Mutating a nanobody against a Campylobacter Tram-like protein

The starting design was a 125-residue nanobody, set against a Tram-like protein from an unclassified Campylobacter, or possibly one domain of it. All structures and changes in binding described here came from computation, not experiment.

Target sequence: MNTLNKGINMLNFTNMNYIDLKAFTKKKTIFCALNSNAFCMSYEGKNRFLQKDGLALLSLQEELYKTFNLKQKLRYFFIKNALCSKAKTILEEKGFICSYVI

Starting nanobody: QVQLVESGGGSVQAGGSLRLSCAASGNIRSLFAMGWFRQGPGKEREGVASILTGDGSTYYTDSVKGRFTISQDNAKNTIYLQMNSLKPEDTAMYFCAGMRPPSGSLRSGLPYFYWGRGTQVTVSS

The two are predicted to dock like this:
Amino acid sequence: MNTLNKGINMLNFTNMNYIDLKAFTKKKTIFCALNSNAFCMSYEGKNRFLQKDGLALLSLQEELYKTFNLKQKLRYFFIKNALCSKAKTILEEKGFICSYVI
Amino acid sequence: QVQLVESGGGSVQAGGSLRLSCAASGNIRSLFAMGWFRQGPGKEREGVASILTGDGSTYYTDSVKGRFTISQDNAKNTIYLQMNSLKPEDTAMYFCAGMRPPSGSLRSGLPYFYWGRGTQVTVSS
């Protein structure tokens, strides 16, 4: 199950905007976009996404929510490359929907 | 480039029915989903219903569940919205939309939406 369109309700994805992450992380492999309905993050790196990367992503997400007073309850994590099962588990436990990006 | 043209709007009394159509043309194979949005007087545009063009999965906003049905033809170039048990609060300009997901990732871009011009639906009490 690897397509972006699986489980995607287009009603939640209108008028998405990027968040500039320069003030929050030096990593160039993380992207973030959101609208009033959904908060989306992606990992664009080549390396396997490990549990430590998941913990760092959750910390970043919490910082962004606090800084911008975000309220979105729908959270998505998109990834092209290997996502380790421990990383997937901790993200899903915090409410992320993890999906392979095509 | 994709073009979307709505039809089927009009005036109807509460409890009545209308069927909207949206014909797509152009590079329609780039669309992963099509759907309906509406904008009522003094309100922001809101989603109504959507359908994934590939597998036909449907989604509805809560206020229309059980009353509205989205569907697509076999060629997947036209979608419909069957609106039953219409209420005055359904009065709105109805817009067809098609979504092209970003190619590959958020790095490559955001979901892109094509919009029709809209068709007016007016429900009188």
């Amino acid at each position: 199950m690897n397509t972006l369109n699986k489980g995607i309700n287009m009603l939640n994805f209108t008028n998405m905007n990027y968040i500039d992450l320069k003030a929050f992380t030096k990593k160039k492999t993380i992207f973030c976009a959101l609208n009033s309905n959904a908060f989306c993050m992606s990992y664009e790196g080549k390396n396997r996404f490990l549990q430590k990367d998941g913990l760092a992503l959750l910390s970043l997400q919490e910082e962004l929510y606090k800084t911008f007073n975000l309220k979105q309850k729908l959270r998505y994590f998109f990834i092209k490359n290997a996502l380790c099962s421990k990383a997937k588990t901790i993200l899903e436990e915090k409410g992320f929907i993890c999906s392979y990006v095509i | 480039q994709v073009q979307l043209v709505e039809s089927g709007g009009g005036s109807v009394q509460a409890g009545g029915s209308l069927r909207l159509s949206c014909a797509a043309s152009g590079n329609i194979r780039s669309l992963f989903a099509m759907g309906w949005f509406r904008q009522g007087p003094g309100k922001e545009r809101e989603g109504v219903a959507s359908i994934l063009t590939g597998d036909g999965s449907t989604y509805y906003t809560d206020s229309v569940k059980g009353r509205f049905t989205i569907s697509q033809d076999n060629a997947k170039n036209t979608i419909y919205l069957q609106m039953n048990s219409l209420k005055p609060e359904d009065t709105a300009m109805y817009f067809c939309a098609g979504m092209r997901p970003p190619s590959g990732s958020l790095r490559s871009g955001l979901p892109y939406f094509y919009w029709g011009r809209g068709t007016q639906v007016t429900v009188s009490s």

Residues are numbered sequentially along each chain, not by an antibody scheme. The nanobody's Ala33, Phe37, Ser50, Met99 and Phe113 gathered around the target's helical Met10, with Leu11, Phe13 and Thr14 alongside. Further along the CDR3 loop, Leu106 lay against the target's Phe31, Cys40 and Phe78, and Ser105 hydrogen-bonded to its Glu44.

1. The first mutant combined L31F in CDR1 with L52D in CDR2, and was predicted to be helpful. Leu31 had made no steady contact, whereas Phe31 hydrogen-bonded through its backbone to the target's Thr3. Leu52 had only grazed the target's Asn5 and Ile8; Asp52 hydrogen-bonded to Asn5 and the backbone of Gly7 and Ile8. A carboxylate plausibly suited this polar loop, although the pose also shifted and neither mutation was tested alone. Both were kept.

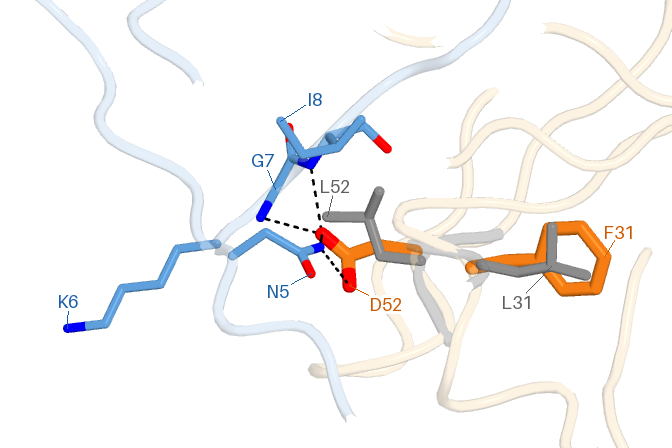
L31F and L52D near target residues Asn5 to Ile8, with old side chains in gray, new ones in orange and target residues in blue. Throughout, dashed lines are the polar contacts of just the one model drawn; some don't hold up in repeat predictions, and the text doesn't count them.

2. Together, P111F and F113L in CDR3 were predicted to be very harmful. Pro111 had rested on the target's Phe78, and Phe113 had covered its Met10, Phe13 and Thr14. The mutant could not be placed with confidence, so its contacts were unknown. Losing proline's rigidity or the broad aromatic ring could have been responsible.

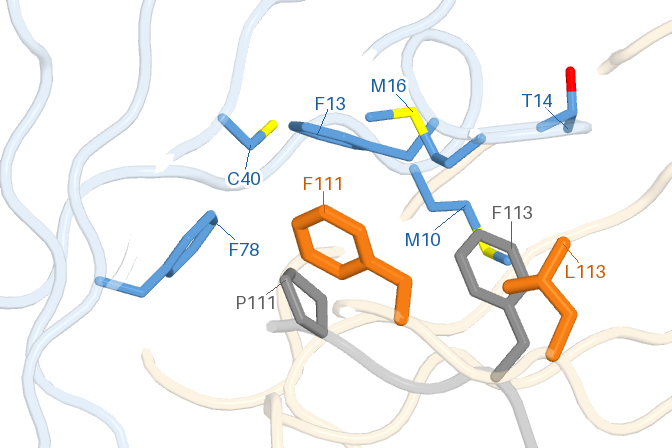
P111F and F113L with the target's Met10, Phe13, Thr14 and Phe78.

3. Pairing G35S in CDR1 with S50G in CDR2 was also predicted to do great harm. Gly35 had lain just within reach of the target's Met10, while Ser50 had hydrogen-bonded to that residue's backbone and touched Leu11. No reliable pose emerged. The pair may have crowded one side of Met10 while removing support from another.

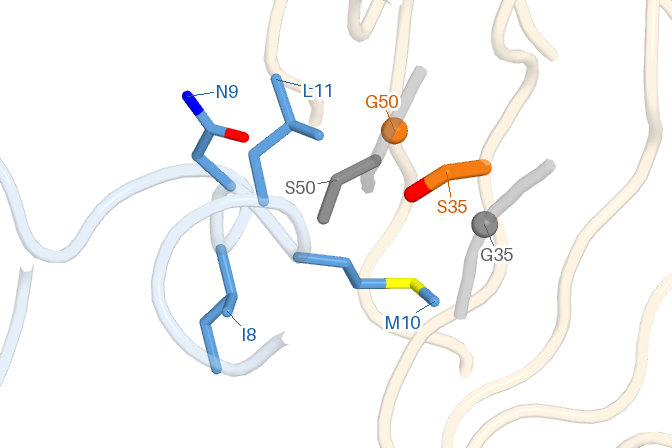
G35S and S50G beside the target's Met10 and Leu11.

4. On its own, the CDR3 mutation L110M was predicted to be harmful. Methionine touched the same target residues as leucine, including Tyr18, Phe31 and Cys40, so the contacts did not explain the loss. A branched, less flexible side chain may have fitted this largely nonpolar surface better.

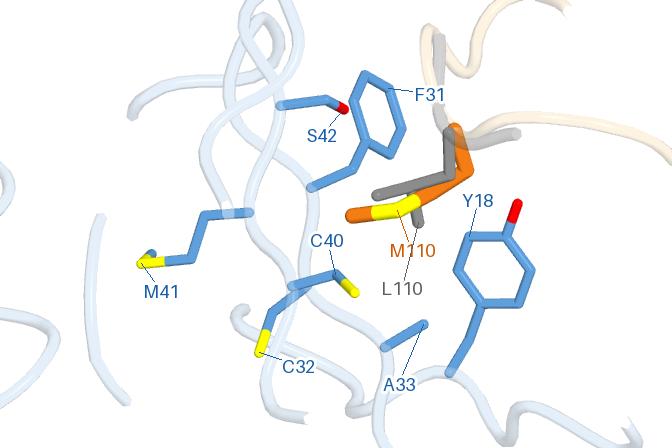
L110M against the target's Tyr18, Phe31, Cys40 and their neighbors.

5. The next mutant carried R29S in CDR1 and P101L in CDR3, a combination predicted to be helpful. Arg29's backbone bond to the target's Thr3 disappeared, and Ser29 made no lasting contact. Pro101 had touched the target's Val101, but Leu101 reached Ile8 and Phe78, and the nanobody's Phe32 moved from Phe78 to Ile8. Better nonpolar packing was a likely benefit, though Ser29 may have contributed. Both mutations joined the best design so far.

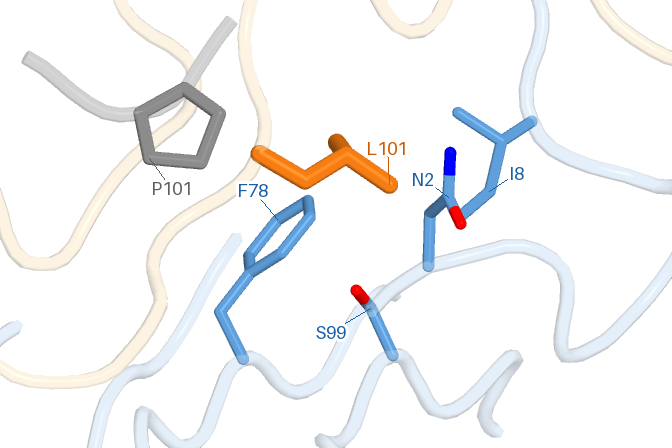
P101L near the target's Ile8 and Phe78.

6. G104K, a single mutation in CDR3, was predicted to help. Glycine had scarcely touched the target's Lys80, and lysine only brushed Lys80 and Asn81. The new contacts arose elsewhere: the nanobody's Pro102 packed against Lys80, its Arg107 made a backbone hydrogen bond to the same residue, and its Trp115 met the target's Thr14. Replacing a flexible glycine may have steadied the loop. Lys104 was carried forward.

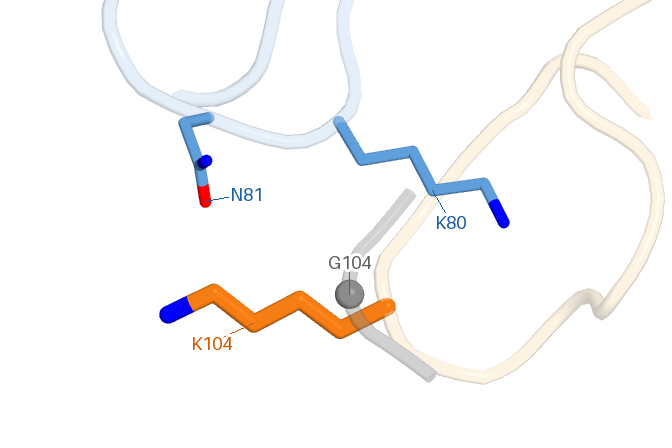
G104K beside the target's Lys80 and Asn81.

7. Combining M99Y with L110M in CDR3 was predicted to be severely harmful. Tyr99 kept methionine's contacts with the target's Met10 and Phe13 and added Phe78, while Met110 left Phe78 and spread toward Phe31 and Ser42. The pose shifted, and the nanobody's Leu101 lost the target's Ile8. The larger ring may have displaced the interface, but L110M had already been unfavorable alone.

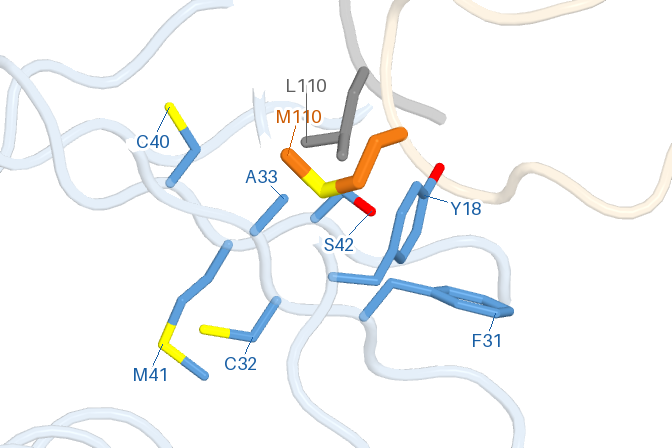
L110M with the target's Tyr18, Phe31, Cys40 and Ser42.

8. Heavy harm was predicted for M99F with K104G, both in CDR3. Phe99 added the target's Ile8 to the existing Met10 and Phe13 contacts, and Gly104 remained barely in touch with Lys80. The nanobody's Leu110 lost the target's Phe78, and its Trp115 lost Thr14. Because this mutant also reversed a helpful mutation, the aromatic ring could not be blamed by itself.

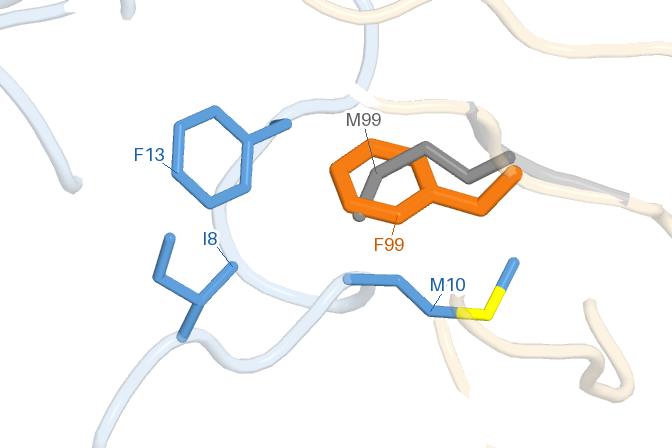
M99F among the target's Ile8, Met10 and Phe13.

9. The CDR3 pair G98E and R107K was predicted to be harmful. Glu98, like glycine, hardly touched the target's Met10, and Lys107 preserved arginine's backbone bond to Lys80. Elsewhere, the nanobody's Phe32 lost the target's Ile8 and its Trp115 lost Thr14. A charge near the nonpolar Met10 may have been costly, but the contacts gave no clear cause.

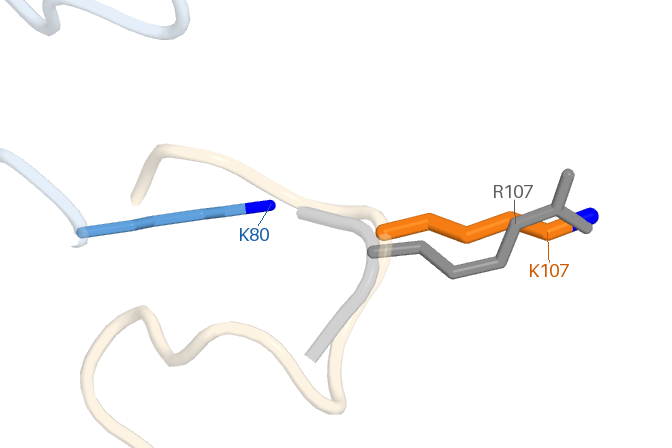
R107K next to the target's Lys80.

10. L110V alone was predicted to be highly harmful. Leucine had bridged the target's Tyr18, Cys40 and Phe78; valine kept Tyr18 but exchanged the others for Met16 and Ala33, and the pose moved. Valine was probably too short to span the site. Together with the methionine result, this suggested that shape mattered as well as hydrophobicity.

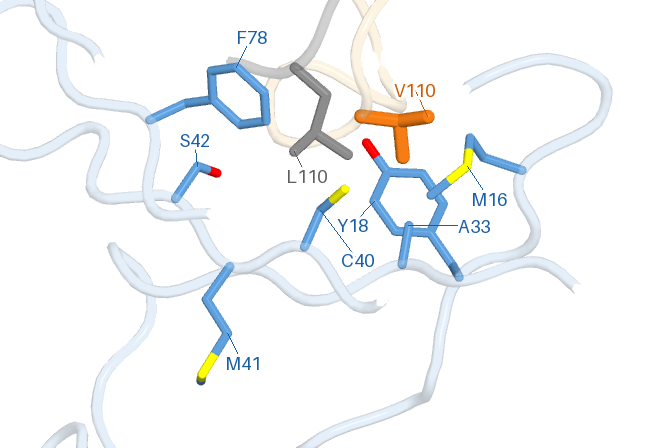
L110V with the target's Met16, Tyr18, Ala33, Cys40 and Phe78.

11. For S108T in CDR3, the prediction was one of great harm. Serine had only skimmed the target's Lys80, and threonine skimmed Glu44 as well, which offered little explanation. Threonine's extra methyl group might have strained the loop's conformation.

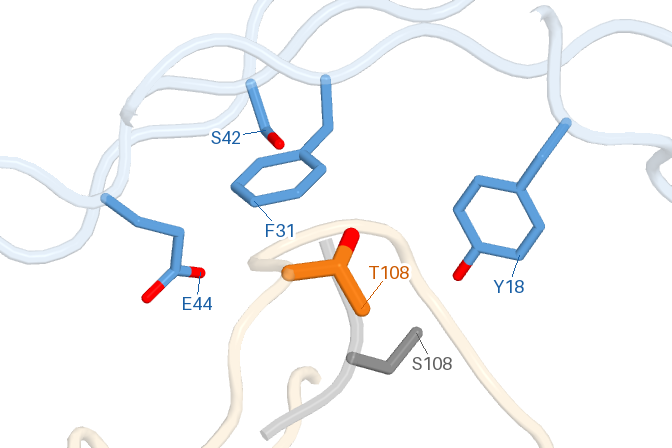
S108T near the target's Tyr18, Phe31, Ser42 and Glu44.

12. F32L in CDR1, joined by G98V in CDR3, was predicted to be very harmful. Phe32 had packed against the target's Asn5 and Ile8, whereas Leu32 met Phe78; position 98 stayed at the edge of Met10. In the shifted pose, the nanobody's Leu101 lost the target's Ile8, and its Pro102 lost Phe78 and Lys80. Either the missing ring or added bulk at position 98 could have started the rearrangement.

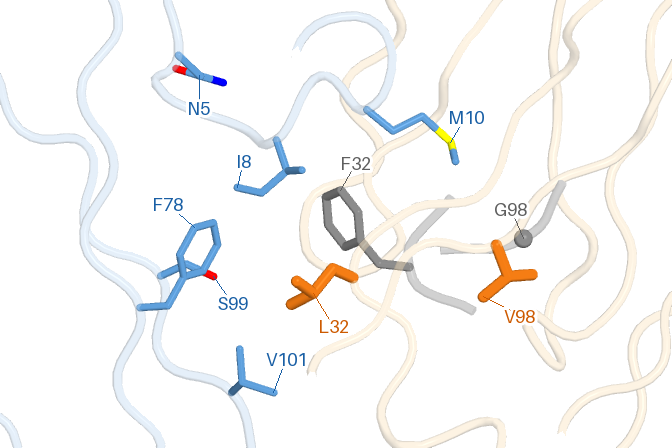
F32L and G98V with the target's Asn5, Ile8, Met10 and Phe78.

13. A mutant with L101F and L110R in CDR3 was predicted to be strongly harmful. Leu101 had by now settled on the target's Asn5 and Ile8, but Phe101 lay on Phe78 and Val101. Arg110 gave up the target's Tyr18, Cys40 and Phe78 for Met16 and Ala33 as the pose changed. A charged group probably suited leucine's site poorly, though both mutations disturbed existing packing.

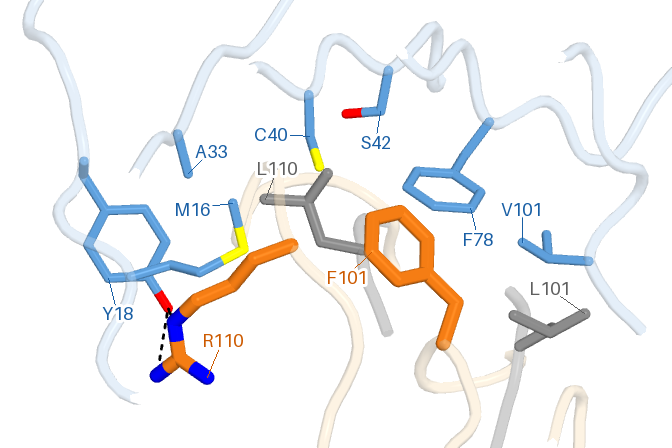
L101F and L110R with the target's Met16, Ala33, Phe78 and Val101.

14. Made singly, P111M was predicted to cause major harm. Methionine retained proline's contacts with the target's Phe13 and Phe78 and added Cys40. Yet the nanobody shifted, and its Phe32, Leu101 and Pro102 each lost a packing partner. As in mutant 2, proline may have been needed to hold the loop's shape.

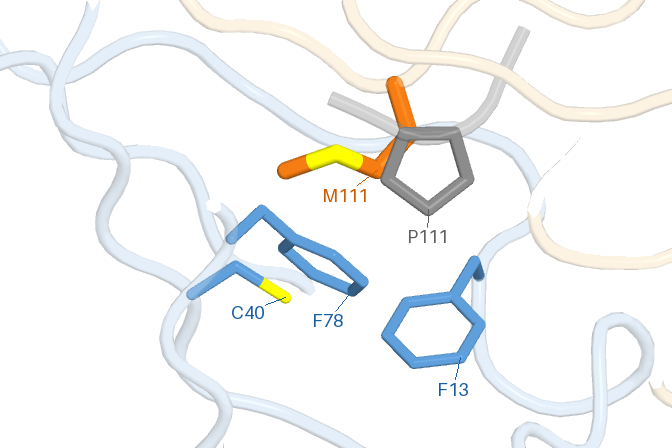
P111M against the target's Phe13, Cys40 and Phe78.

15. K104G with Y112D, both in CDR3, was predicted to be severely harmful. Gly104 left the vicinity of the target's Lys80 and formed a backbone-to-backbone hydrogen bond with its Ile102 in an altered pose. Neither tyrosine nor aspartate at position 112 held a steady contact. Any effect there was presumably indirect, and could not be separated from the loss of Lys104.

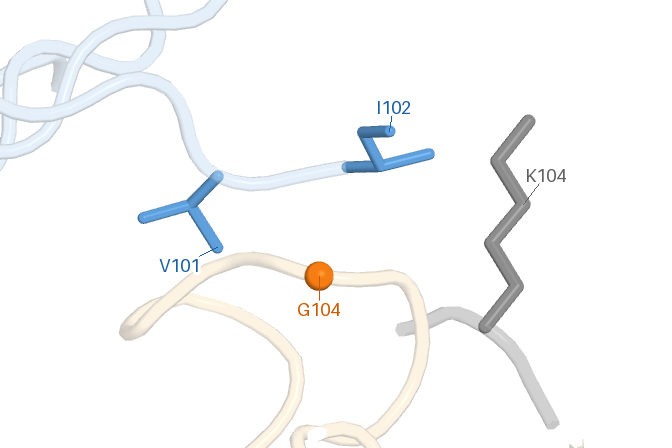
K104G near the target's Val101 and Ile102.

16. Large harm was predicted when S103R accompanied L110R in CDR3. Ser103 had lightly touched the target's Lys80 and Val101, whereas Arg103 brought a positive charge close to the similarly charged Lys80. Arg110 kept only a glancing contact with the target's Tyr18, and the pose shifted. Repulsion and lost nonpolar packing may both have counted.

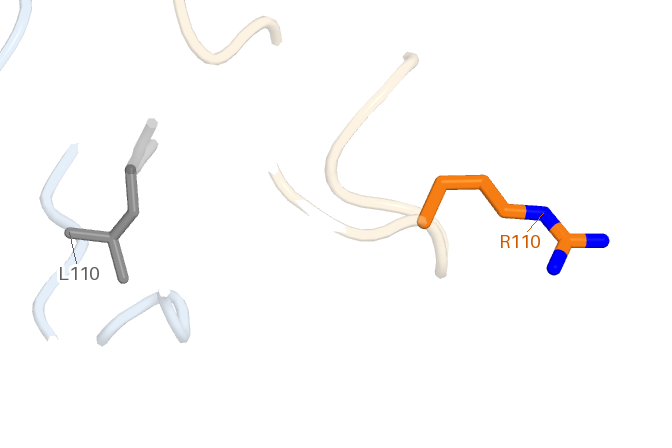
L110R, with no target residue close enough to be drawn.

17. L101P and K104G restored the original residues at both positions and were predicted to be very harmful. Pro101 gave up the target's Asn5 and Ile8 and barely reached its Val101, while Gly104 had no stable contact. The pose moved, taking the nanobody's Phe32 off Asn5 and Ile8 too. This agreed with the gains predicted for mutants 5 and 6.

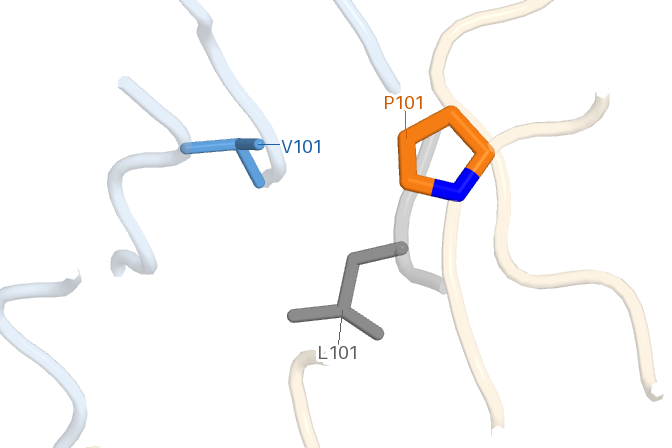
L101P beside the target's Val101.

18. A33G in CDR1 together with F113S in CDR3 was predicted to be highly harmful. The nanobody's Ala33 and Phe113 had both packed on the target's Met10, with Phe113 also covering Phe13 and Thr14. The mutant had no dependable pose. Trimming both side chains probably removed much of the nonpolar enclosure around Met10.

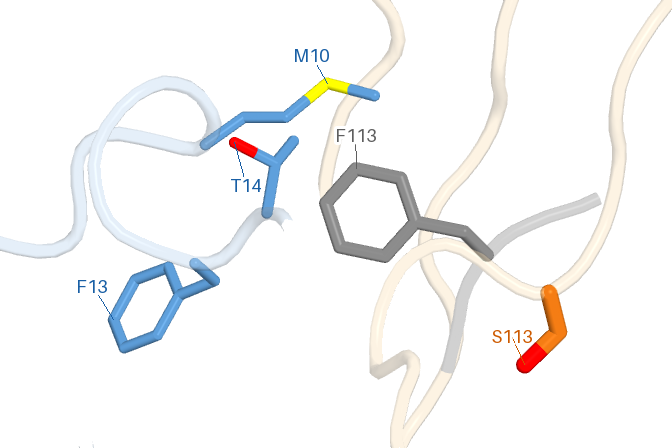
F113S with the target's Met10, Phe13 and Thr14.

The best design overall was mutant 6, which carried R29S, L31F, L52D, P101L and G104K. It had a confidently modelled interface and was predicted to bind far better than the starting design.

Final nanobody: QVQLVESGGGSVQAGGSLRLSCAASGNISSFFAMGWFRQGPGKEREGVASIDTGDGSTYYTDSVKGRFTISQDNAKNTIYLQMNSLKPEDTAMYFCAGMRLPSKSLRSGLPYFYWGRGTQVTVSS

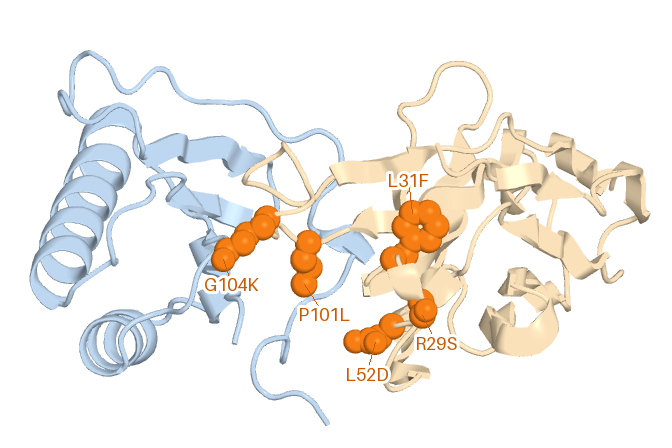
The final complex, with the target in pale blue, the nanobody in pale orange and side chains that differ from the start as orange spheres.

Against this target, the predictions favored a close, mostly nonpolar enclosure of Met10 and its neighbors by the nanobody's small Ala33 and Ser50, flexible Met99, and aromatic Phe37 and Phe113. They favored Phe32 and Leu101 against the target's Asn5 and Ile8, and leucine specifically at position 110, across Tyr18, Cys40 and Phe78. CDR3 did best with proline at 111, serine at 108 and lysine rather than glycine at 104, its backbone hydrogen-bonding to the target's Lys80 and Glu44.

The clearest changes to avoid were methionine or valine at 110, methionine at 111 and threonine at 108. Paired mutations also argued, less decisively, against rings at 99, side chains at 98, arginine at 103 or 110, and smaller residues at 32 or 113. Extra contacts at one position were a poor guide when packing was lost elsewhere, and the predictions favored keeping both the Met10 and Phe78 patches of the target engaged.